# Nanobody mutations against a TfoX/Sxy family protein

The target, a TfoX/Sxy family protein from Rhodobacterales: MFGGLAIYADGNIFALLMGSGNLMLKAKGDLAQALQDEGCTQFTYNTKSKIPTAMPYWTLPDAAMDDHELACGWARGSLRQNS

The starting nanobody, numbered sequentially like the target: QVQLVESGGALVQPGGSLRLSCAASGFTSIPSEIRWYRQAPGKEREWVAGMLPFLGETSYEDSVKGRFTISRDDARNTVYLQMNSLKPEDTAVYYCNVDYYGDYWGQGTQVTVSS

Here is the predicted structure of the unmutated complex.
């Protein structure tokens, strides 16, 4: 079974905490493109048909893992997009 | 082509129960999110319940929490909304919504709760 937790603000999901401990940020459109431009990876989910399905969740940039202000900036972007 | 068809709406007395169904077709992979919305006459459409099928996570609007349950039957490609302890303020057209490379909506099914 896939493991993870959804993280909400005011009833709107903006992030996943994966069973591995990795944080993934919900992002679509321009925000997803910005994360992709930073070299971030989009989450894919394998169904029983074994066709990977791209989900709107992305890793954070490495710089944000070492800088709480950068991490908060990305998270605020997701909150604005997904509320 | 992706299609969502709601059913199960009816006239019921206060305190009653209904189960709404949303039959989905045309999906080639699991959607990222499934939701129920409702719209009462003269009001804006409002979110009622949601689910992340790949995680099994569910969420509910405060006024329905503990009374409504969203669920999914993978084999039938169908989503359900079990509605218990119905109140007149639950009267609305109920819509199924799926996030799958864009938003898809059903036609709605009318629920009326009245003595």

All structures and binding effects described here were computed, not measured.

## S32A

Binder S32, in CDR1, rested against target P56. With alanine in its place, predicted binding was about the same, and the starting design remained the running best. A32 made no steady contact, while binder P31 gained contacts with target Y45 and M55, possibly offsetting the loss.

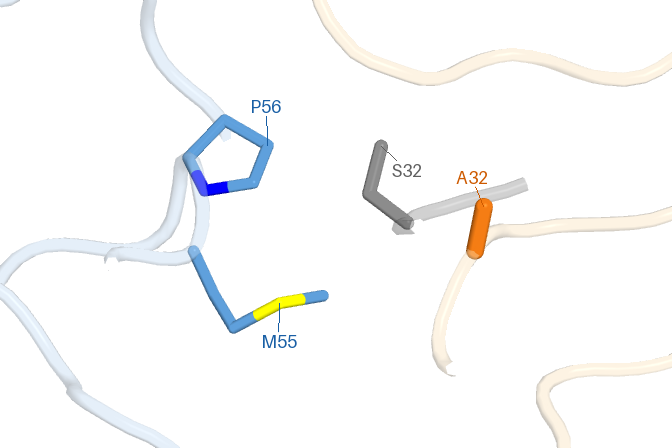
S32A near target M55 and P56, with the old side chain gray, the new one orange and target residues blue. Only one of the repeated predictions is pictured each time, with dashes for its possible hydrogen bonds; the text follows the consensus of the predictions, so the two can differ.

## T28F

Binder T28, also in CDR1, had no steady target contact. Phenylalanine here gave higher predicted affinity, and the candidate became the running best. F28 only grazed target I51. A hydrophobic ring suits an isoleucine neighbor, but so light a contact does not fully explain the gain.

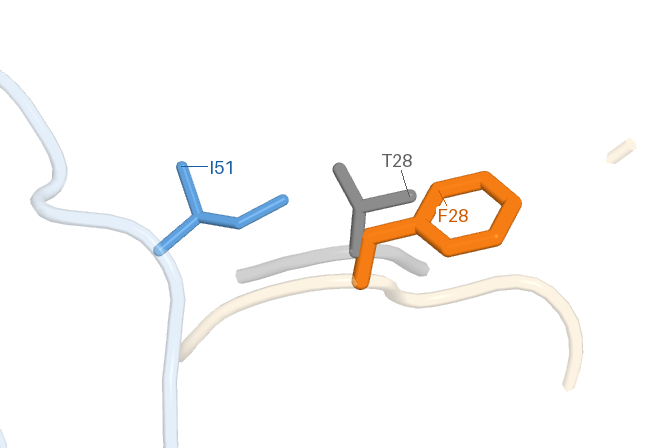
T28F beside target I51.

## L52W and S59D

In CDR2, binder L52 lay against target I13, and binder S59 touched and hydrogen-bonded to target Y8. With both mutated, predicted binding was far weaker, and the pair was discarded. The candidate could not be placed reliably on the target. Tryptophan may have been too bulky, or aspartate unsuited to its surroundings, but neither was tested alone.

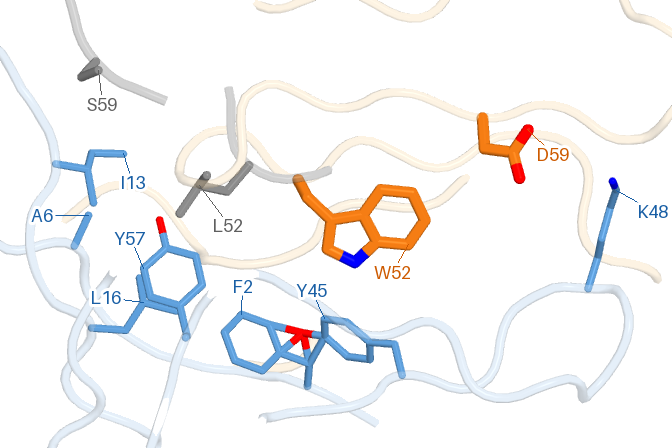
L52W and S59D with target F2, A6, I13, L16, Y45, K48 and Y57.

## L55N and E57M

These CDR2 mutations replaced binder L55, which contacted target G4 and L16, and binder E57, which contacted target A6. The candidate was a much poorer predicted binder and was dropped. No trustworthy binding arrangement emerged. Putting a polar amide where leucine had covered a nonpolar surface is a plausible cause, although the methionine may have contributed.

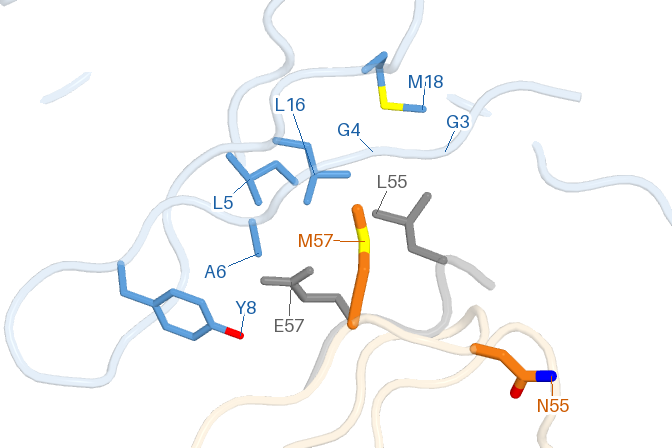
L55N and E57M laid onto the earlier design's pose, near target G4, A6, Y8 and L16.

## E57D

This mutation shortened binder E57, which leaned on target A6, while keeping its charge. The predicted effect was roughly neutral, so the running best stood. D57 hydrogen-bonded to target Y8, and binder L55 picked up the contact with A6. An exposed hydrogen bond often adds little, since it replaces bonds to water.

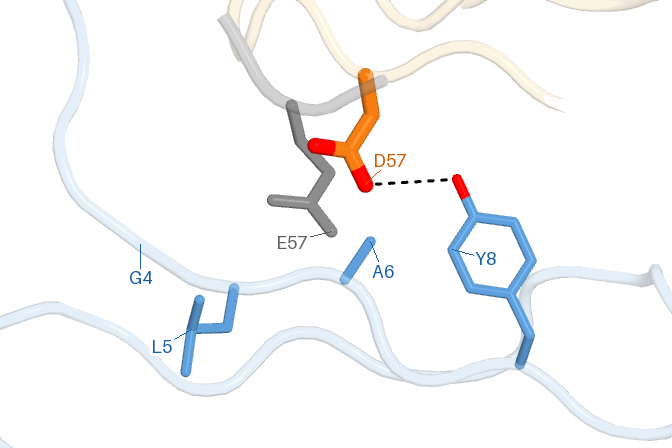
E57D near target G4, L5, A6 and Y8.

## S29G and D99E

Binder S29 in CDR1 touched and hydrogen-bonded to target T53, while binder D99 in CDR3 formed a salt bridge with target K28. The double mutant outperformed the running best in silico and replaced it.

E99 bridged to both target K26 and K28, presumably through its longer reach. G29 only brushed the target, but binder F28 settled against target I51, the backbone of binder I30 hydrogen-bonded to target T53, and binder Y100 also met T53. Glycine may have let CDR1 fit closer, though the credit cannot be divided between the mutations.

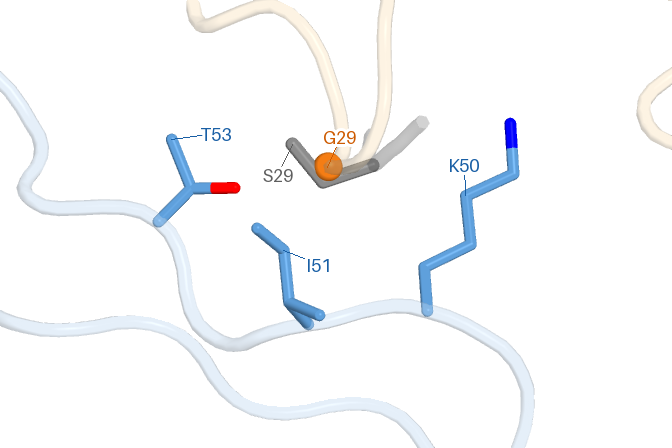
S29G near target K50, I51 and T53.

## Y101W

Binder Y101, in CDR3, lay against target T53 and A54 and hydrogen-bonded to the A54 backbone. Tryptophan lowered predicted affinity and was not kept. W101 made only glancing contacts with target K28, Q42 and A54, and binder Y100 lost its hold on T53. The larger ring apparently could not reproduce tyrosine's fit or its hydrogen bond.

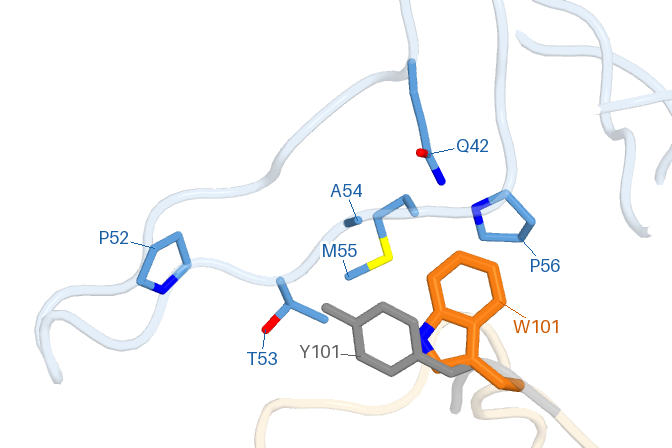
Y101W near target Q42, T53, A54 and M55.

## L52V and E57W

Binder L52 contacted target I13, and binder E57 now touched and hydrogen-bonded to target Y8. Mutating both left predicted affinity about level, and the running best was retained. The shorter V52 scarcely reached target A6 and I13, while W57 lay on target L5 and A6 and binder L55 gained contacts with target L16 and M18. Gains and losses may have canceled.

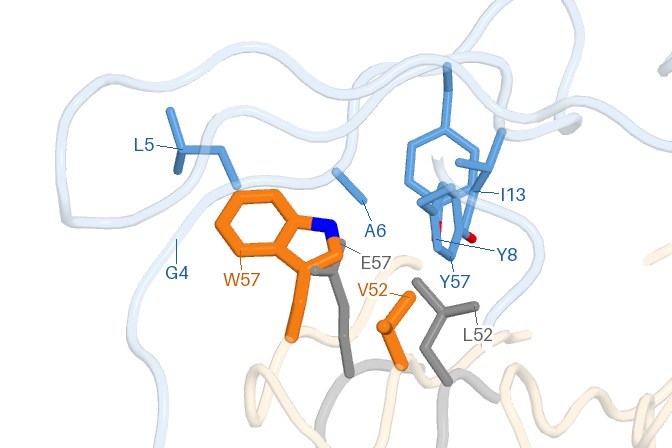
E57W and L52V near target L5, A6, Y8 and I13.

## F28P and S59E

Binder F28 sat against target I51, and their backbones shared a hydrogen bond. Binder S59 by now only skimmed target Y8. With proline and glutamate at these positions, the predicted effect was positive, and both were carried forward.

P28 preserved the contact and the backbone bond with I51, so neither needed an aromatic ring. E59 lay against Y8, and binder E33 gained a contact with target I13. Proline may have stiffened CDR1, and glutamate's length may have helped it cover the tyrosine, but their effects were not separated.

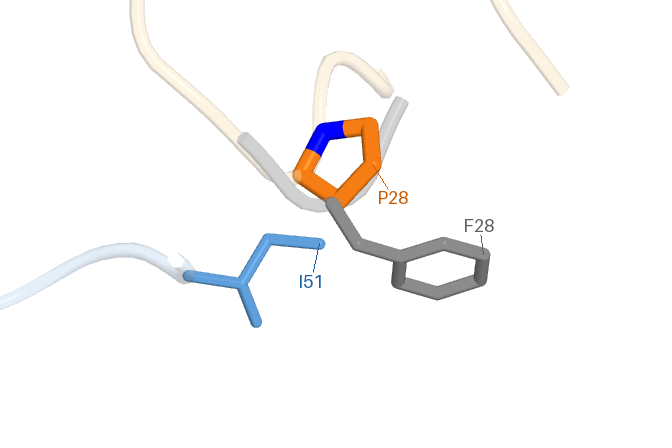
F28P beside target I51.

## F54W and E57A

Binder F54, in CDR2, nestled among target L16, F43, Y45, M55 and Y57. Binder E57 had only faint contacts with target G4, L5, A6 and Y8. The candidate was a better predicted binder and became the running best.

W54 met the same residues as phenylalanine, A57 stayed marginal, and binder L55 gained a contact with target M18. The larger ring probably filled this hydrophobic, aromatic pocket more completely, although removing a little-used charge at position 57 could also have helped.

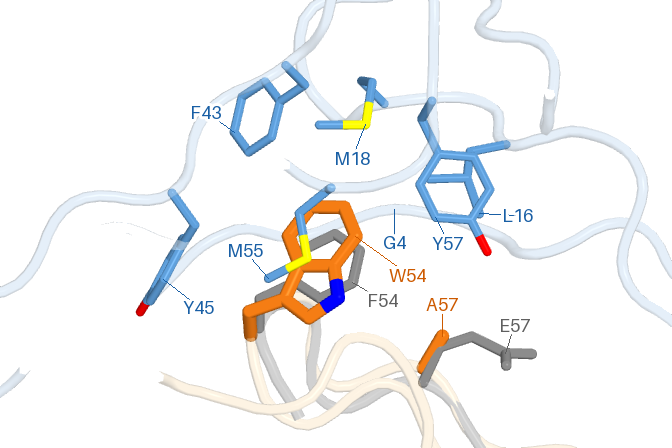
F54W and E57A with target G4, L16, M18, F43, Y45, M55 and Y57.

## G50D and Y101M

Binder G50, in CDR2, was just within reach of target Y8, while binder Y101 held target T53 and A54. Predicted binding was weaker after the two mutations, and they were set aside.

D50 touched and hydrogen-bonded to Y8, but M101 found no steady partner. The CDR1 backbone bonds, from binder P28 to target I51 and binder I30 to target T53, also disappeared. Losing the tyrosine is a likely contributor, consistent with Y101W.

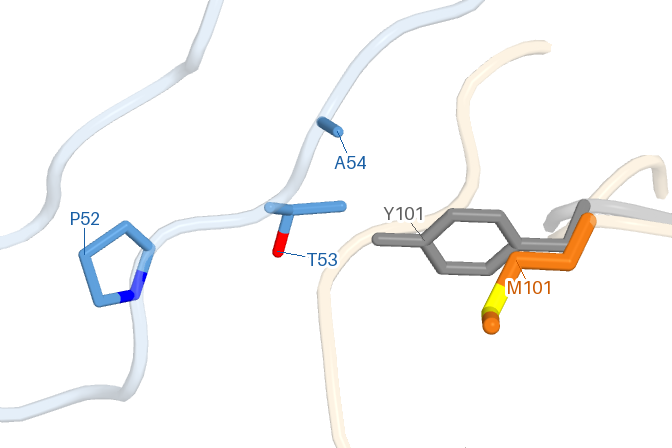
Y101M near target P52, T53 and A54.

## E33I and Y100I

Binder E33, in CDR1, hydrogen-bonded to target Y8 and touched target I13. Binder Y100, in CDR3, rested on target T53. With isoleucine at both, the candidate underperformed badly in silico and was rejected. Its position on the target was too uncertain to assign contacts. Isoleucine offers neither glutamate's hydrogen bonding nor tyrosine's broad ring, and either loss could have mattered.

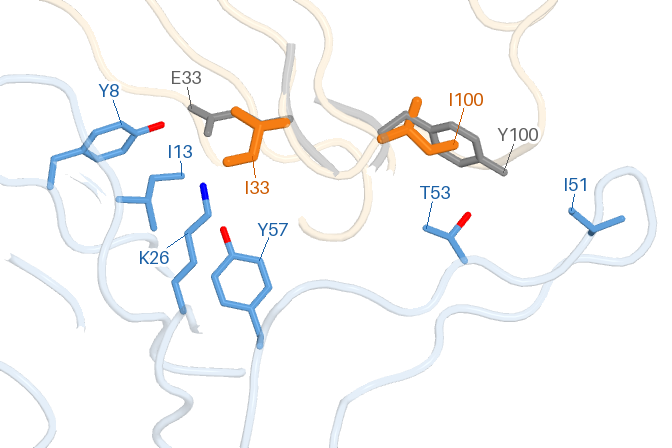
E33I and Y100I laid onto the earlier design's pose, near target Y8, I13, K26 and T53.

## E33S and Y101P

This candidate altered binder E33, the partner of target Y8 and I13, along with binder Y101, the partner of target T53 and A54. Predicted affinity was far lower, and the running best stayed. S33 had no lasting contact, P101 only grazed target K28, and the CDR1 backbone bonds to target I51 and T53 were lost. Both side chains were probably too short to do their predecessors' work, and proline may also have distorted CDR3.

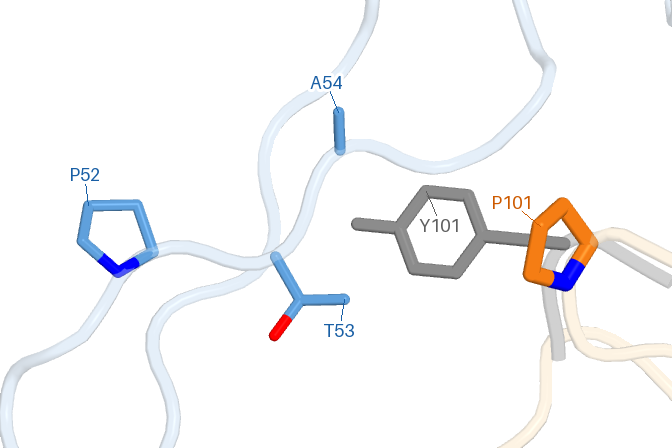
Y101P near target P52, T53 and A54.

## E99R

Binder E99 formed salt bridges with target K26 and K28. Reversing its charge had a strongly negative predicted effect, so glutamate was retained. R99 placed a positive charge close to K26, and binder S32 lost contact with target P56. As a lone mutation, this was good evidence that the modelled lysine pair favors an acidic partner over a basic one.

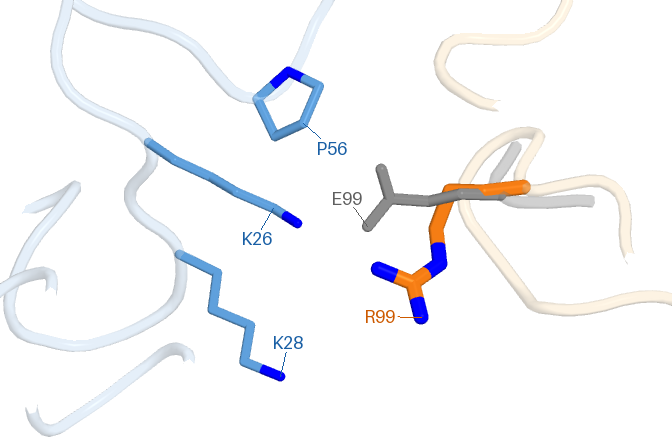
E99R near target K26, K28 and P56.

## P31D and Y100E

Binder P31, in CDR1, lightly touched target M55, and binder Y100 lay on target T53. Making both acidic produced a far poorer predicted binder, which was not kept.

D31 contacted M55, but E100 had no steady partner. Binder W54 and L55 gained backbone bonds to target F2 and G3, while CDR1 lost its bonds to target I51 and T53. The new bonds apparently could not make up for loosening the grip on that target loop.

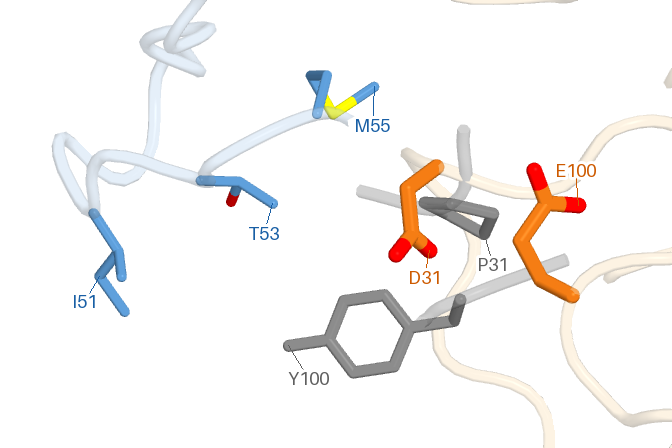
P31D and Y100E near target I51, T53 and M55.

## E99L and Y100R

These adjacent CDR3 mutations replaced binder E99, paired with target K26 and K28, and binder Y100, set against target T53. Predicted binding weakened sharply, and neither was carried forward. L99 only brushed K26, R100 hardly met T53, and the CDR1 backbone bonds were again lost. Trading an acid for leucine while adding a positive charge next door probably suited the target's lysines poorly.

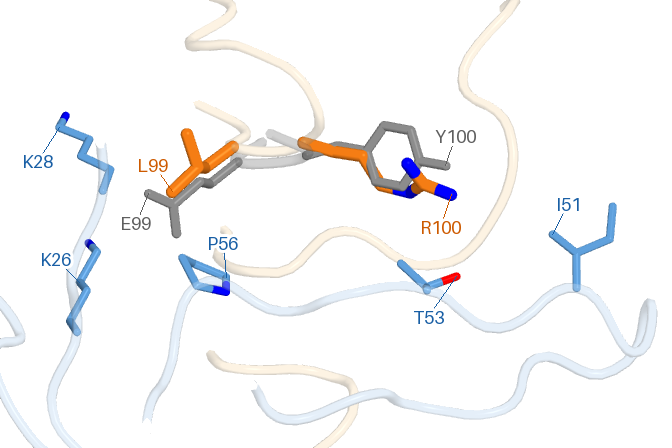
E99L and Y100R near target K26, K28, I51, T53 and P56.

## S32G and L55V

Binder S32 touched target P56, while binder L55 spread across target F2, G3, G4, L16 and M18. The candidate with both side chains trimmed fell far short of the running best in silico and was discarded.

The nanobody shifted on the target. G32 made no steady contact, V55 kept only G4, and new hydrogen bonds elsewhere came with the loss of the CDR1 backbone bonds. Since S32A had been tolerated, valine's shorter reach is a plausible cause, although glycine could also have loosened CDR1.

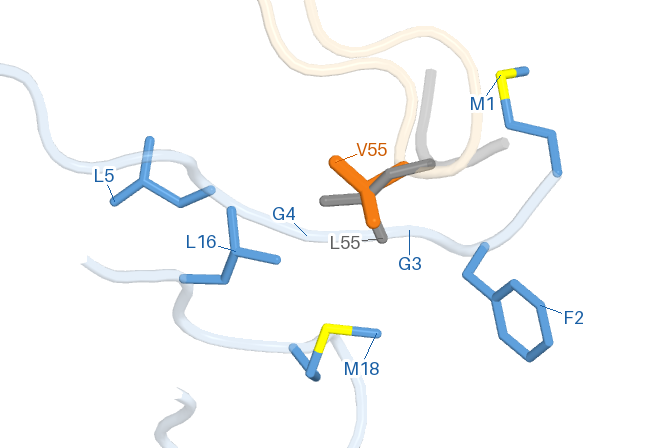
L55V near target F2, G3, G4, L16 and M18.

## G29F

Binder G29 lay in light contact with target K50, I51 and T53. Phenylalanine here made predicted affinity much lower, and glycine was kept. F29 had no steady target contact, and the flanking binder residues P28 and I30 lost their backbone bonds to I51 and T53. The position probably needs little bulk or a flexible backbone for the two loops to meet.

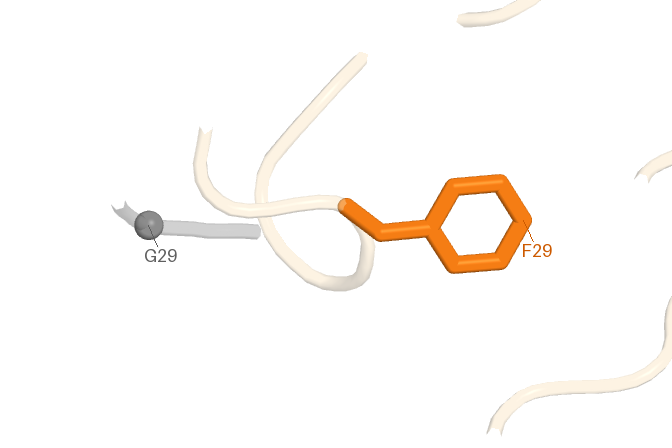
G29F with the old binder laid onto the new pose, and no target residue close enough to be drawn.

## What the predictions favor for this target

The best design overall came from the F54W and E57A candidate and carried T28P, S29G, F54W, E57A, S59E and D99E. Its predicted binding was far stronger than that of the starting nanobody, and its interface was modelled with confidence.

Final sequence: QVQLVESGGALVQPGGSLRLSCAASGFPGIPSEIRWYRQAPGKEREWVAGMLPWLGATEYEDSVKGRFTISRDDARNTVYLQMNSLKPEDTAVYYCNVEYYGDYWGQGTQVTVSS

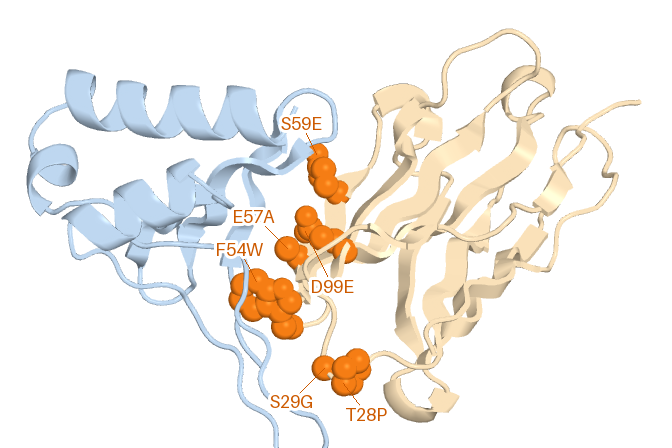
The whole final complex, with the target pale blue, the binder pale orange and side chains that differ from the start as orange spheres.

The predictions favor a hydrophobic CDR2: a large aromatic at binder position 54 for the pocket of target L16, F43, Y45, M55 and Y57, leucine at 55 to span target F2, G3, G4, L16 and M18, and a modest aliphatic residue at 52 against target I13. Binder position 57 tolerated varied side chains. Around target Y8, the best design used binder E33, E59 and framework W47.

They also favor an acid at binder position 99, glutamate in the best design, facing target K26 and K28. The target loop from I51 to A54 was best served by binder tyrosines at 100 and 101 and a close-fitting CDR1, with glycine at 29 between the backbone bonds of P28 and I30.

The clearest things to avoid, according to single mutations, are bulk at binder position 29, positive charge at 99 and tryptophan at 101. Paired mutations also caution against other replacements of Y101, replacing E33 or Y100, enlarging L52, and making position 55 shorter or polar. Extra contacts elsewhere did not rescue predicted affinity in any candidate that lost the CDR1 backbone bonds.